The target is a DUF5615 domain-containing protein from Candidatus Woesearchaeota.

Target sequence: MKLLTDENVATSVYNALLEENFDVKDIKAENLNGSSDKKVLDLAIKEKRIIITHDQDFANVLNQKVKHKGIILLRFRIQLPKIIINTLIHILKSKIKDKLENNVTIISEDKIKIHTNI

Starting nanobody, numbered sequentially along the chain: QVQLVESGGGLVRPGGSLRLSCAASGSTSIIFAMGWYRQAPGKQRELVARISLPGITKYADSVKGRFTISRDNAKNAVYLQMNSLKPEDTAVYYCNALILDGEPEYYWGQGTQVTVSS

Structure prediction before any mutation:
Amino acid sequence: MKLLTDENVATSVYNALLEENFDVKDIKAENLNGSSDKKVLDLAIKEKRIIITHDQDFANVLNQKVKHKGIILLRFRIQLPKIIINTLIHILKSKIKDKLENNVTIISEDKIKIHTNI
Amino acid sequence: QVQLVESGGGLVRPGGSLRLSCAASGSTSIIFAMGWYRQAPGKQRELVARISLPGITKYADSVKGRFTISRDNAKNAVYLQMNSLKPEDTAVYYCNALILDGEPEYYWGQGTQVTVSS
Repeated sequence: MKLLTDENVATSVYNALLEENFDVKDIKAENLNGSSDKKVLDLAIKEKRIIITHDQDFANVLNQKVKHKGIILLRFRIQLPKIIINTLIHILKSKIKDKLENNVTIISEDKIKIHTNI
Repeated sequence: QVQLVESGGGLVRPGGSLRLSCAASGSTSIIFAMGWYRQAPGKQRELVARISLPGITKYADSVKGRFTISRDNAKNAVYLQMNSLKPEDTAVYYCNALILDGEPEYYWGQGTQVTVSS
């Protein structure tokens, strides 16, 4: 499983994923700040990475049937990195990790929805 | 198989207190969120309180300040401390858990009766 943290995801989230030995790239660490959503999506497709982002605009992939390798949409009311890190690590180490690729997954503090997409 | 076992319901005077307990058994999967719903006769089931994996809570407006939810992740258990009980709190209380077992799935307990009466 390969991951890509979008620019709006805190660097501490990216670092925590690295510390847990995930294959993760970060838009900021790749010197790609200011990249459009399309550029982020194209990179993720090229490298077969699941995008992690706060950006609601990635939800439009479901309505427009845009190609992707997986998207995790973070919808936390309290966007504290510690809460996001704890939640993400548990999900990524759970049996549902096998459902994340090629799907759009919406995560909040107490809810998770997996939307199957082509 | 996951089973949610509730306890602590009963008959209590107005102004009294009860503590509900619910434990999940038969699962080694991550319990993403746990909570309590209630249903009074002739009414729809409604949220009372939920608690997330990192401990973030939400409450129905009608119970704020009177009810407190907590969880014990080591025991896979959730608790509802109900203080200052009113006749309108009379309902069947259902434990609910969102468990990440291959897919995110909601599990429900059988319910425990709470009756607040003179």

All structures and binding outcomes described here are computed predictions rather than measurements.

## Design 1: position 28

The binder receives aspartate in place of Thr28, a CDR1 residue with no stable target contact. This is predicted to render it more potent at binding. Asp28 forms a salt bridge with target Lys95, a plausible source of the gain, and binder Leu100 now rests against target Ser94. The design becomes the parent sequence, on which subsequent changes are made.

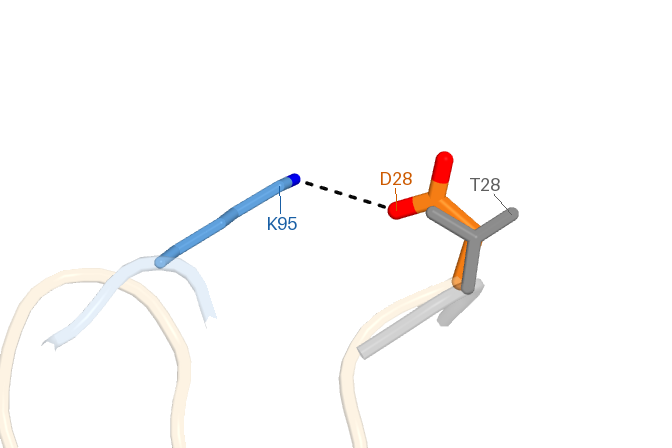
Aspartate (orange) in place of Thr28 (gray), with target Lys95 (blue). Each close-up shows one of several predicted models, with close polar atoms joined by dashes; the text counts only contacts that most of the models share.

## Design 2: positions 56, 58, 103 and 106

Leucine stands in place of Ile56, arginine of Lys58, lysine of Glu103 and isoleucine of Tyr106. In the parent, Ile56 contacts target Ile83 and Glu109, Lys58 and Glu103 pair with target Asp110 and Lys99 respectively, and Tyr106 grazes target Lys111. The predicted effect on binding is neutral, and the parent is retained. Arg58 preserves its salt bridge, but those to target Lys99 and from binder Asp101 to target Lys95 disappear, suggesting that neither is essential. Leu56 gives up target Ile83, which binder Pro54 now contacts.

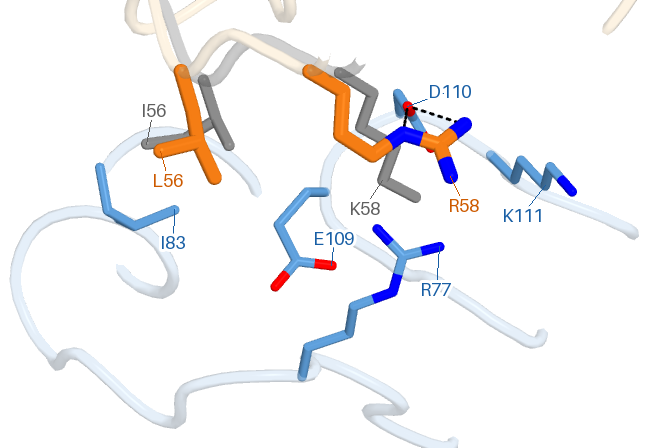
Arginine in place of Lys58 and leucine in place of Ile56, with target Ile83, Glu109 and Asp110.

## Design 3: position 100

Threonine is placed in CDR3 instead of Leu100, which lies against target Ser94 and Ile96. The computed outcome is a large loss of binding, and the change is discarded. No reliable complex emerges, possibly because a short, polar side chain cannot supply leucine's hydrophobic packing.

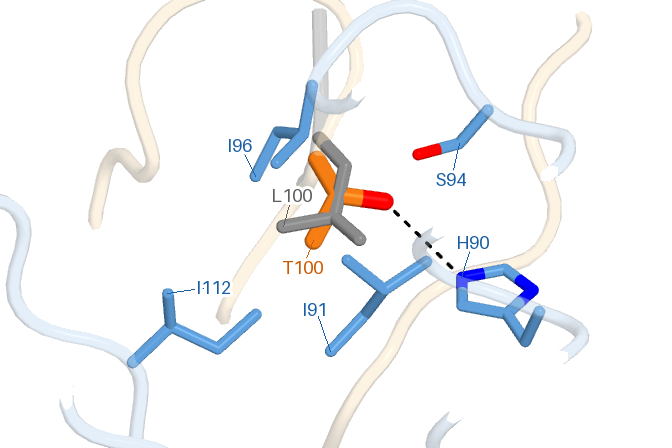
Threonine in place of Leu100, with target Ile91, Ser94, Ile96 and Ile112.

## Design 4: positions 28, 102 and 106

This design has asparagine in place of Asp28, serine of Gly102 and tryptophan of Tyr106. Asp28 pairs with target Lys95, Gly102 skims target Lys95, Ile96 and Lys99, and Tyr106 grazes target Lys111. One would expect the variant to bind about as tightly as the parent sequence, which stays. The new residues make marginal contact at most, and the salt bridges from binder positions 28 and 58 vanish. The contacts do not explain why these losses are tolerated.

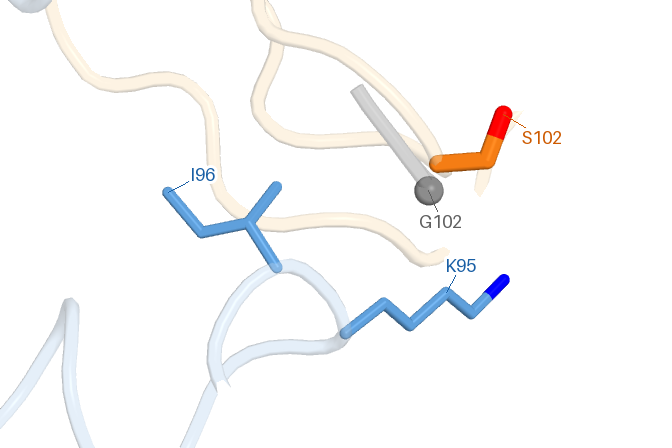
Serine in place of Gly102, with target Lys95 and Ile96.

## Design 5: position 53

CDR2 receives phenylalanine in place of Leu53, which packs against target His90. The change is predicted to render the binder far less potent and is dropped. Phe53 still meets His90, now joined by binder Phe32, but binder Ile30 loses target Ser94 and binder Pro104 loses target Ile96. The larger ring may shift the binder enough to loosen the other loops.

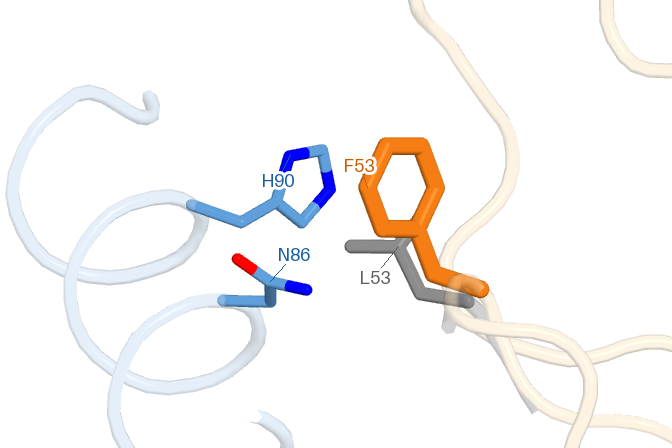
Phenylalanine in place of Leu53, with target Asn86 and His90.

## Design 6: position 30

Histidine appears in place of Ile30, a CDR1 residue resting on target His90 and Ser94. The modelled effect on binding is strongly negative, so the parent stands. His30 finds no lasting contact, and binder Phe32, Leu100 and Pro104 each lose some packing. This suggests that the ring fits poorly and disturbs the wider interface.

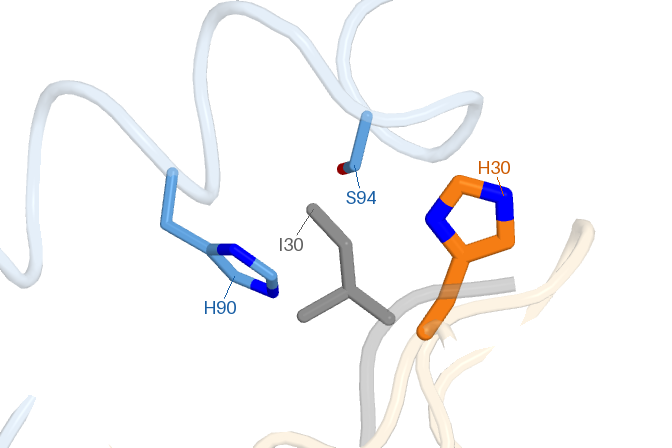
Histidine in place of Ile30, with target His90 and Ser94.

## Design 7: position 54

The change is valine in place of Pro54, which contacts target Asn86 from CDR2. The predicted outcome is a gain in binding, and Val54 enters the parent sequence. Valine keeps the same partner, while binder Ser52 and Leu100 lose some packing, so contacts do not account for the gain. Relief of proline's backbone constraint is one possibility.

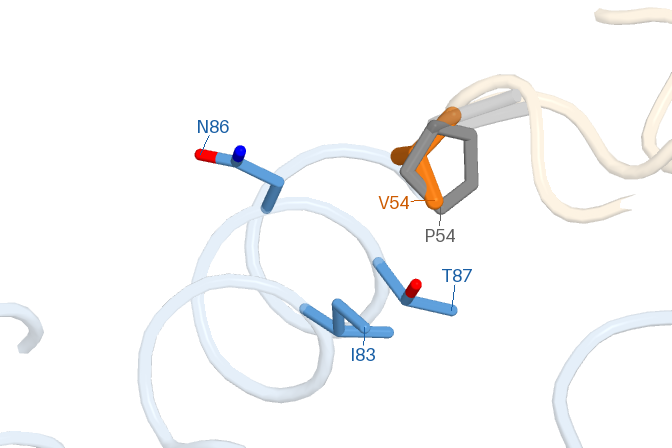
Valine in place of Pro54, with target Ile83, Asn86 and Thr87.

## Design 8: position 104

Phenylalanine takes the place of Pro104, a CDR3 residue seated against target Ile96, Ile112 and Ile114. One would expect this variant to bind far more weakly than the parent, and it is set aside. Its placement on the target is uncertain. Although the patch is hydrophobic, it may require proline's compact shape or the loop conformation that proline imposes.

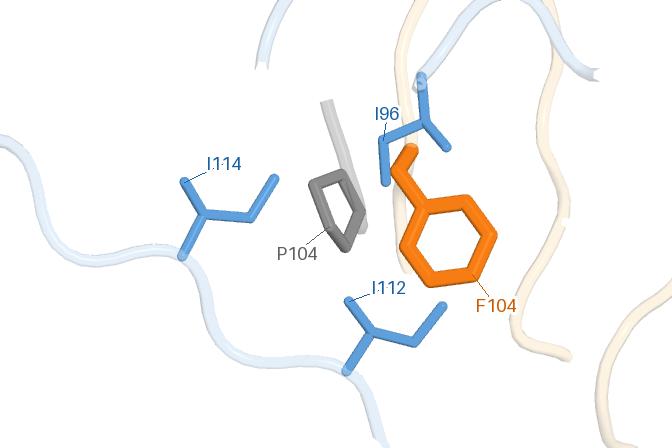
Phenylalanine in place of Pro104, with target Ile96, Ile112 and Ile114.

## Design 9: positions 50, 52, 101 and 102

Glutamine stands in place of Arg50, isoleucine of Ser52, tyrosine of Asp101 and methionine of Gly102. Arg50 forms a salt bridge with target Asp110 and a hydrogen bond to its backbone, Ser52 contacts target Glu109, and the other two brush the target around Lys95 and Ile96. Together the changes render the binder far less potent in the prediction, and none is kept. No dependable binding arrangement results. Lost charge pairing or crowding at position 52 could contribute, but neither is isolated.

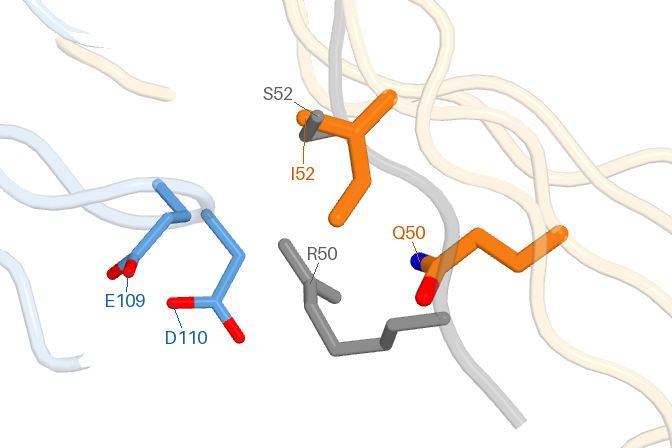
Isoleucine in place of Ser52 and glutamine in place of Arg50, with target Glu109 and Asp110.

## Design 10: positions 30, 50 and 56

The binder carries threonine in place of Ile30, glutamate of Arg50 and phenylalanine of Ile56. On the target, Ile30 contacts His90 and Ser94, Arg50 holds Asp110, and Ile56 covers Ile78, Ile83 and Glu109. The computed effect on binding is negative, and the parent remains. Thr30 only grazes its partners, Phe56 loses target Ile83, and Glu50 puts a negative charge beside target Asp110. That repulsion is a likely contributor, though the changes cannot be separated.

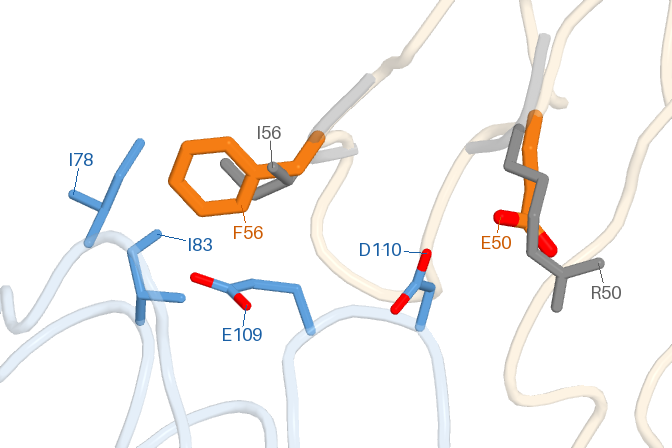
Phenylalanine in place of Ile56 and glutamate in place of Arg50, with target Ile78, Ile83, Glu109 and Asp110.

## Design 11: positions 30, 32 and 56

Tyrosine appears in place of Ile30, glutamate of Phe32 and histidine of Ile56. The isoleucines make the contacts just described, while Phe32 in CDR1 lies against target Thr87, Ile91 and the stretch from Glu109 to Ile112. The predicted outcome is a large loss of binding, and the design is discarded. The complex cannot be modelled reliably. Exchanging a well-packed ring for a carboxylate near acidic residues is probably costly, although the other changes may share responsibility.

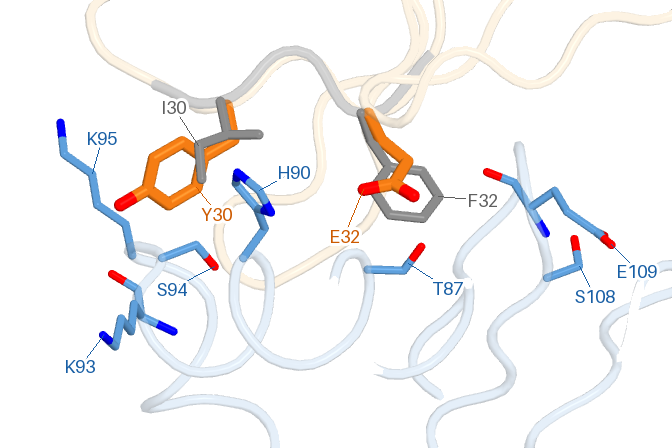
Glutamate in place of Phe32 and tyrosine in place of Ile30, overlaid on the parent's pose, with target Thr87, His90, Ser94 and Glu109.

## Design 12: positions 30, 103 and 104

This design has glutamine in place of Ile30, isoleucine of Glu103 and aspartate of Pro104. Their original target partners are, respectively, His90 and Ser94; Lys99; and Ile96, Ile112 and Ile114. One would expect weaker binding than with the parent, which is retained. Gln30 keeps His90, Ile103 cannot form the salt bridge, and Asp104 has no stable contact. Placing a charge at the isoleucine patch may outweigh the extra packing gained by binder Leu100.

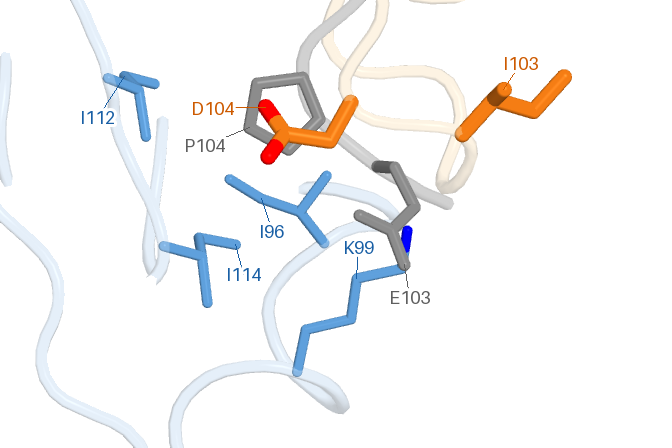
Aspartate in place of Pro104 and isoleucine in place of Glu103, with target Ile96, Lys99, Ile112 and Ile114.

## Design 13: positions 30, 58 and 102

Threonine stands in place of Ile30, arginine of Lys58 and glutamate of Gly102. Ile30 contacts target His90 and Ser94, Lys58 pairs with target Asp110 near Arg77 and Lys111, and Gly102 skims target Lys95, Ile96 and Lys99. The combination is predicted to render the binder more potent, and all three changes join the parent sequence. Arg58 keeps the salt bridge, Thr30 and Glu102 touch only lightly, and binder Ser29 gains a hydrogen bond to target Lys95. That bond may help, but no single change can be credited.

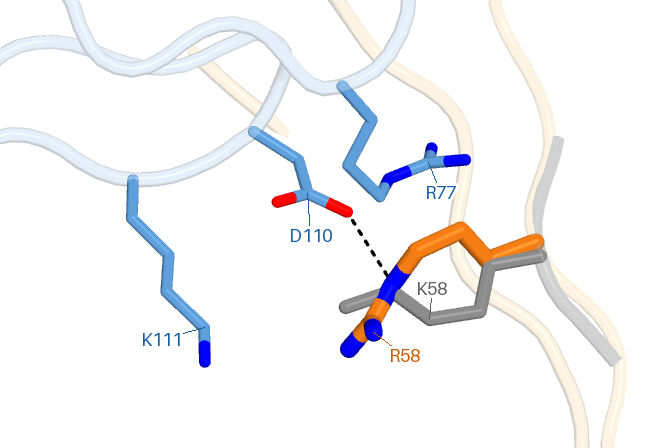
Arginine in place of Lys58, with target Arg77, Asp110 and Lys111.

## Design 14: position 56

CDR2 receives valine in place of Ile56, which covers target Ile78, Ile83 and Glu109. The modelled effect on binding is neutral, so isoleucine stays. Valine reaches the same residues, suggesting that the extra carbon contributes little.

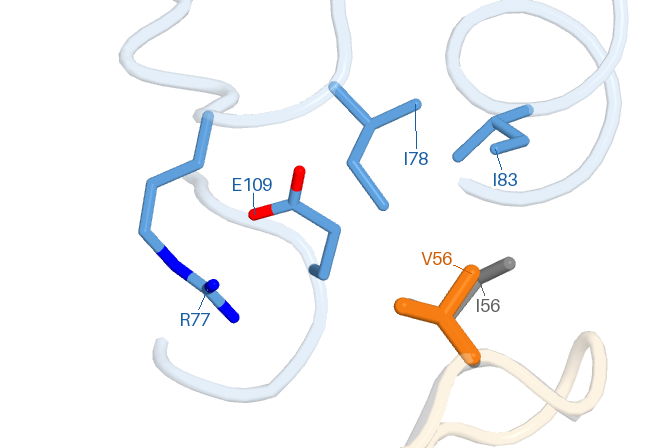
Valine in place of Ile56, with target Ile78, Ile83 and Glu109.

## Design 15: position 98

The change is methionine in place of Leu98, a CDR3 residue lying against target Lys111 and Ile112. The computed outcome is a loss of binding, and leucine is kept. Met98 has the same partners and binder Leu100 gains target Ile91, so the contacts leave the loss unexplained. The more flexible methionine may cost more to immobilize.

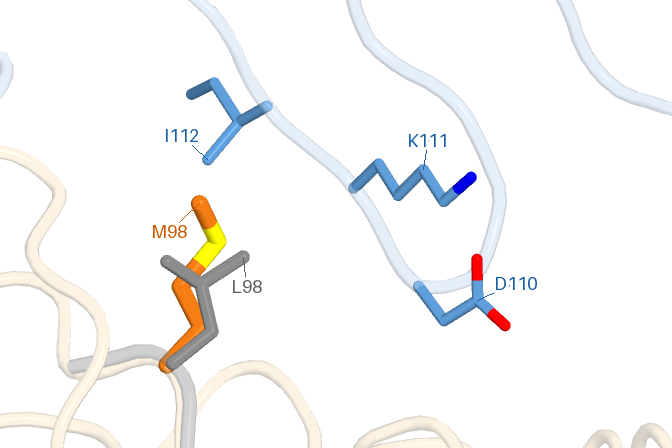
Methionine in place of Leu98, with target Asp110, Lys111 and Ile112.

## Design 16: positions 58, 98, 100 and 103

Glutamine appears in place of Arg58, tyrosine of Leu98, methionine of Leu100 and aspartate of Glu103. On the target, Arg58 pairs with Asp110, Leu98 contacts Lys111 and Ile112, Leu100 contacts Ser94 and Ile96, and Glu103 grazes Ile96. One would expect far weaker binding than with the parent, which stands. Tyr98 adds a hydrogen bond to the backbone of target Ile112, and Asp103 pairs with target Lys99. However, Gln58 loses the salt bridge, Met100 moves to target Ile112, and binder Ser29 and Arg50 lose hydrogen bonds. These disruptions appear to outweigh the additions.

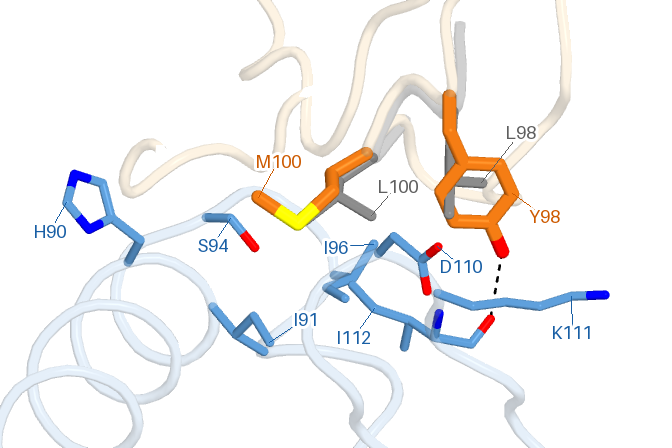
Methionine in place of Leu100 and tyrosine in place of Leu98, with target Ser94, Ile96, Lys111 and Ile112.

## Design 17: position 52

Glutamate takes the place of Ser52, which sits in CDR2 against target Glu109 and Asp110. This is predicted to render the binder far less potent, and serine is retained. No well-defined complex is obtained. The longer, negatively charged side chain probably both crowds and repels the acidic loop.

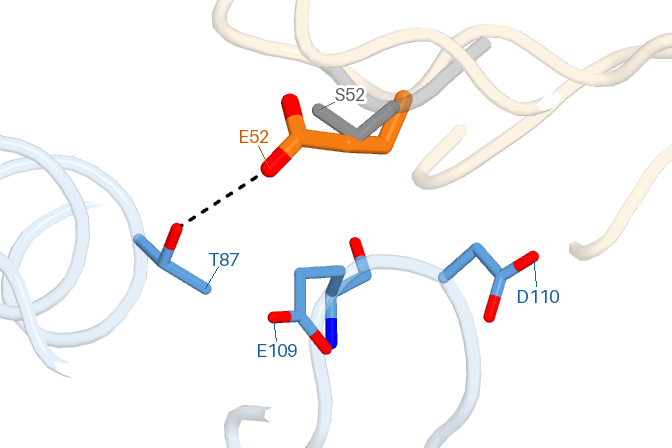
Glutamate in place of Ser52, with target Thr87, Glu109 and Asp110.

## Design 18: positions 29, 31, 53 and 106

The binder carries glycine in place of Ser29, valine of Ile31, isoleucine of Leu53 and aspartate of Tyr106. Ser29 hydrogen-bonds to target Lys95, Ile31 has no stable contact, Leu53 meets target His90, and Tyr106 grazes target Lys111. The predicted effect on binding is positive, and all four changes are kept. Ile53 retains His90, Gly29 loses the hydrogen bond, and Val31 and Asp106 make no lasting contact. Binder Asp101 now pairs with target Lys95 and binder Arg50 gains packing against target Asp110, so the benefit may be indirect.

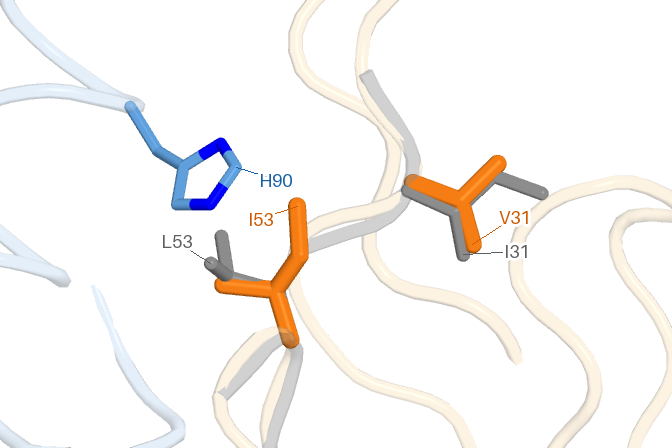
Isoleucine in place of Leu53 and valine in place of Ile31, with target His90.

## What the predictions favor

Design 18 is the best overall. It accumulates the changes of designs 1, 7, 13 and 18, has a confidently modelled interface, and is predicted to bind far better than the starting nanobody.

Final sequence: QVQLVESGGGLVRPGGSLRLSCAASGSDGTVFAMGWYRQAPGKQRELVARISIVGITRYADSVKGRFTISRDNAKNAVYLQMNSLKPEDTAVYYCNALILDEEPEDYWGQGTQVTVSS

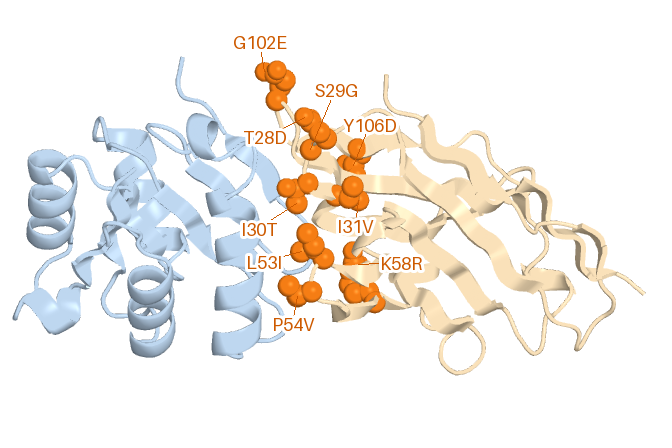
The final complex, with the target in pale blue, the binder in pale orange and side chains that differ from the start as orange spheres.

The predictions favor hydrophobic side chains of closely matched size. Binder Phe32 spans target Thr87, Ile91 and Glu109 to Ile112, while binder Leu98, Leu100 and Pro104 cover the surface around target Ile96, Ile112 and Ile114. In CDR2, aliphatic residues are preferred: leucine or isoleucine at 53 against target His90, valine at 54 against target Asn86, and isoleucine or valine at 56 against target Ile78 and Ile83.

They also favor complementary charges. Target Asp110 is met by binder Arg50 and a basic residue at 58, with the small Ser52 alongside, and target Lys95 by binder Asp28 and Asp101, although these latter bridges seem less essential.

The single changes to avoid in the binder are phenylalanine at 53 or 104, histidine at 30, methionine at 98, threonine at 100 and glutamate at 52. With less certainty, because they occur only alongside other changes, the predictions also disfavor acidic residues at binder positions 32, 50 and 104.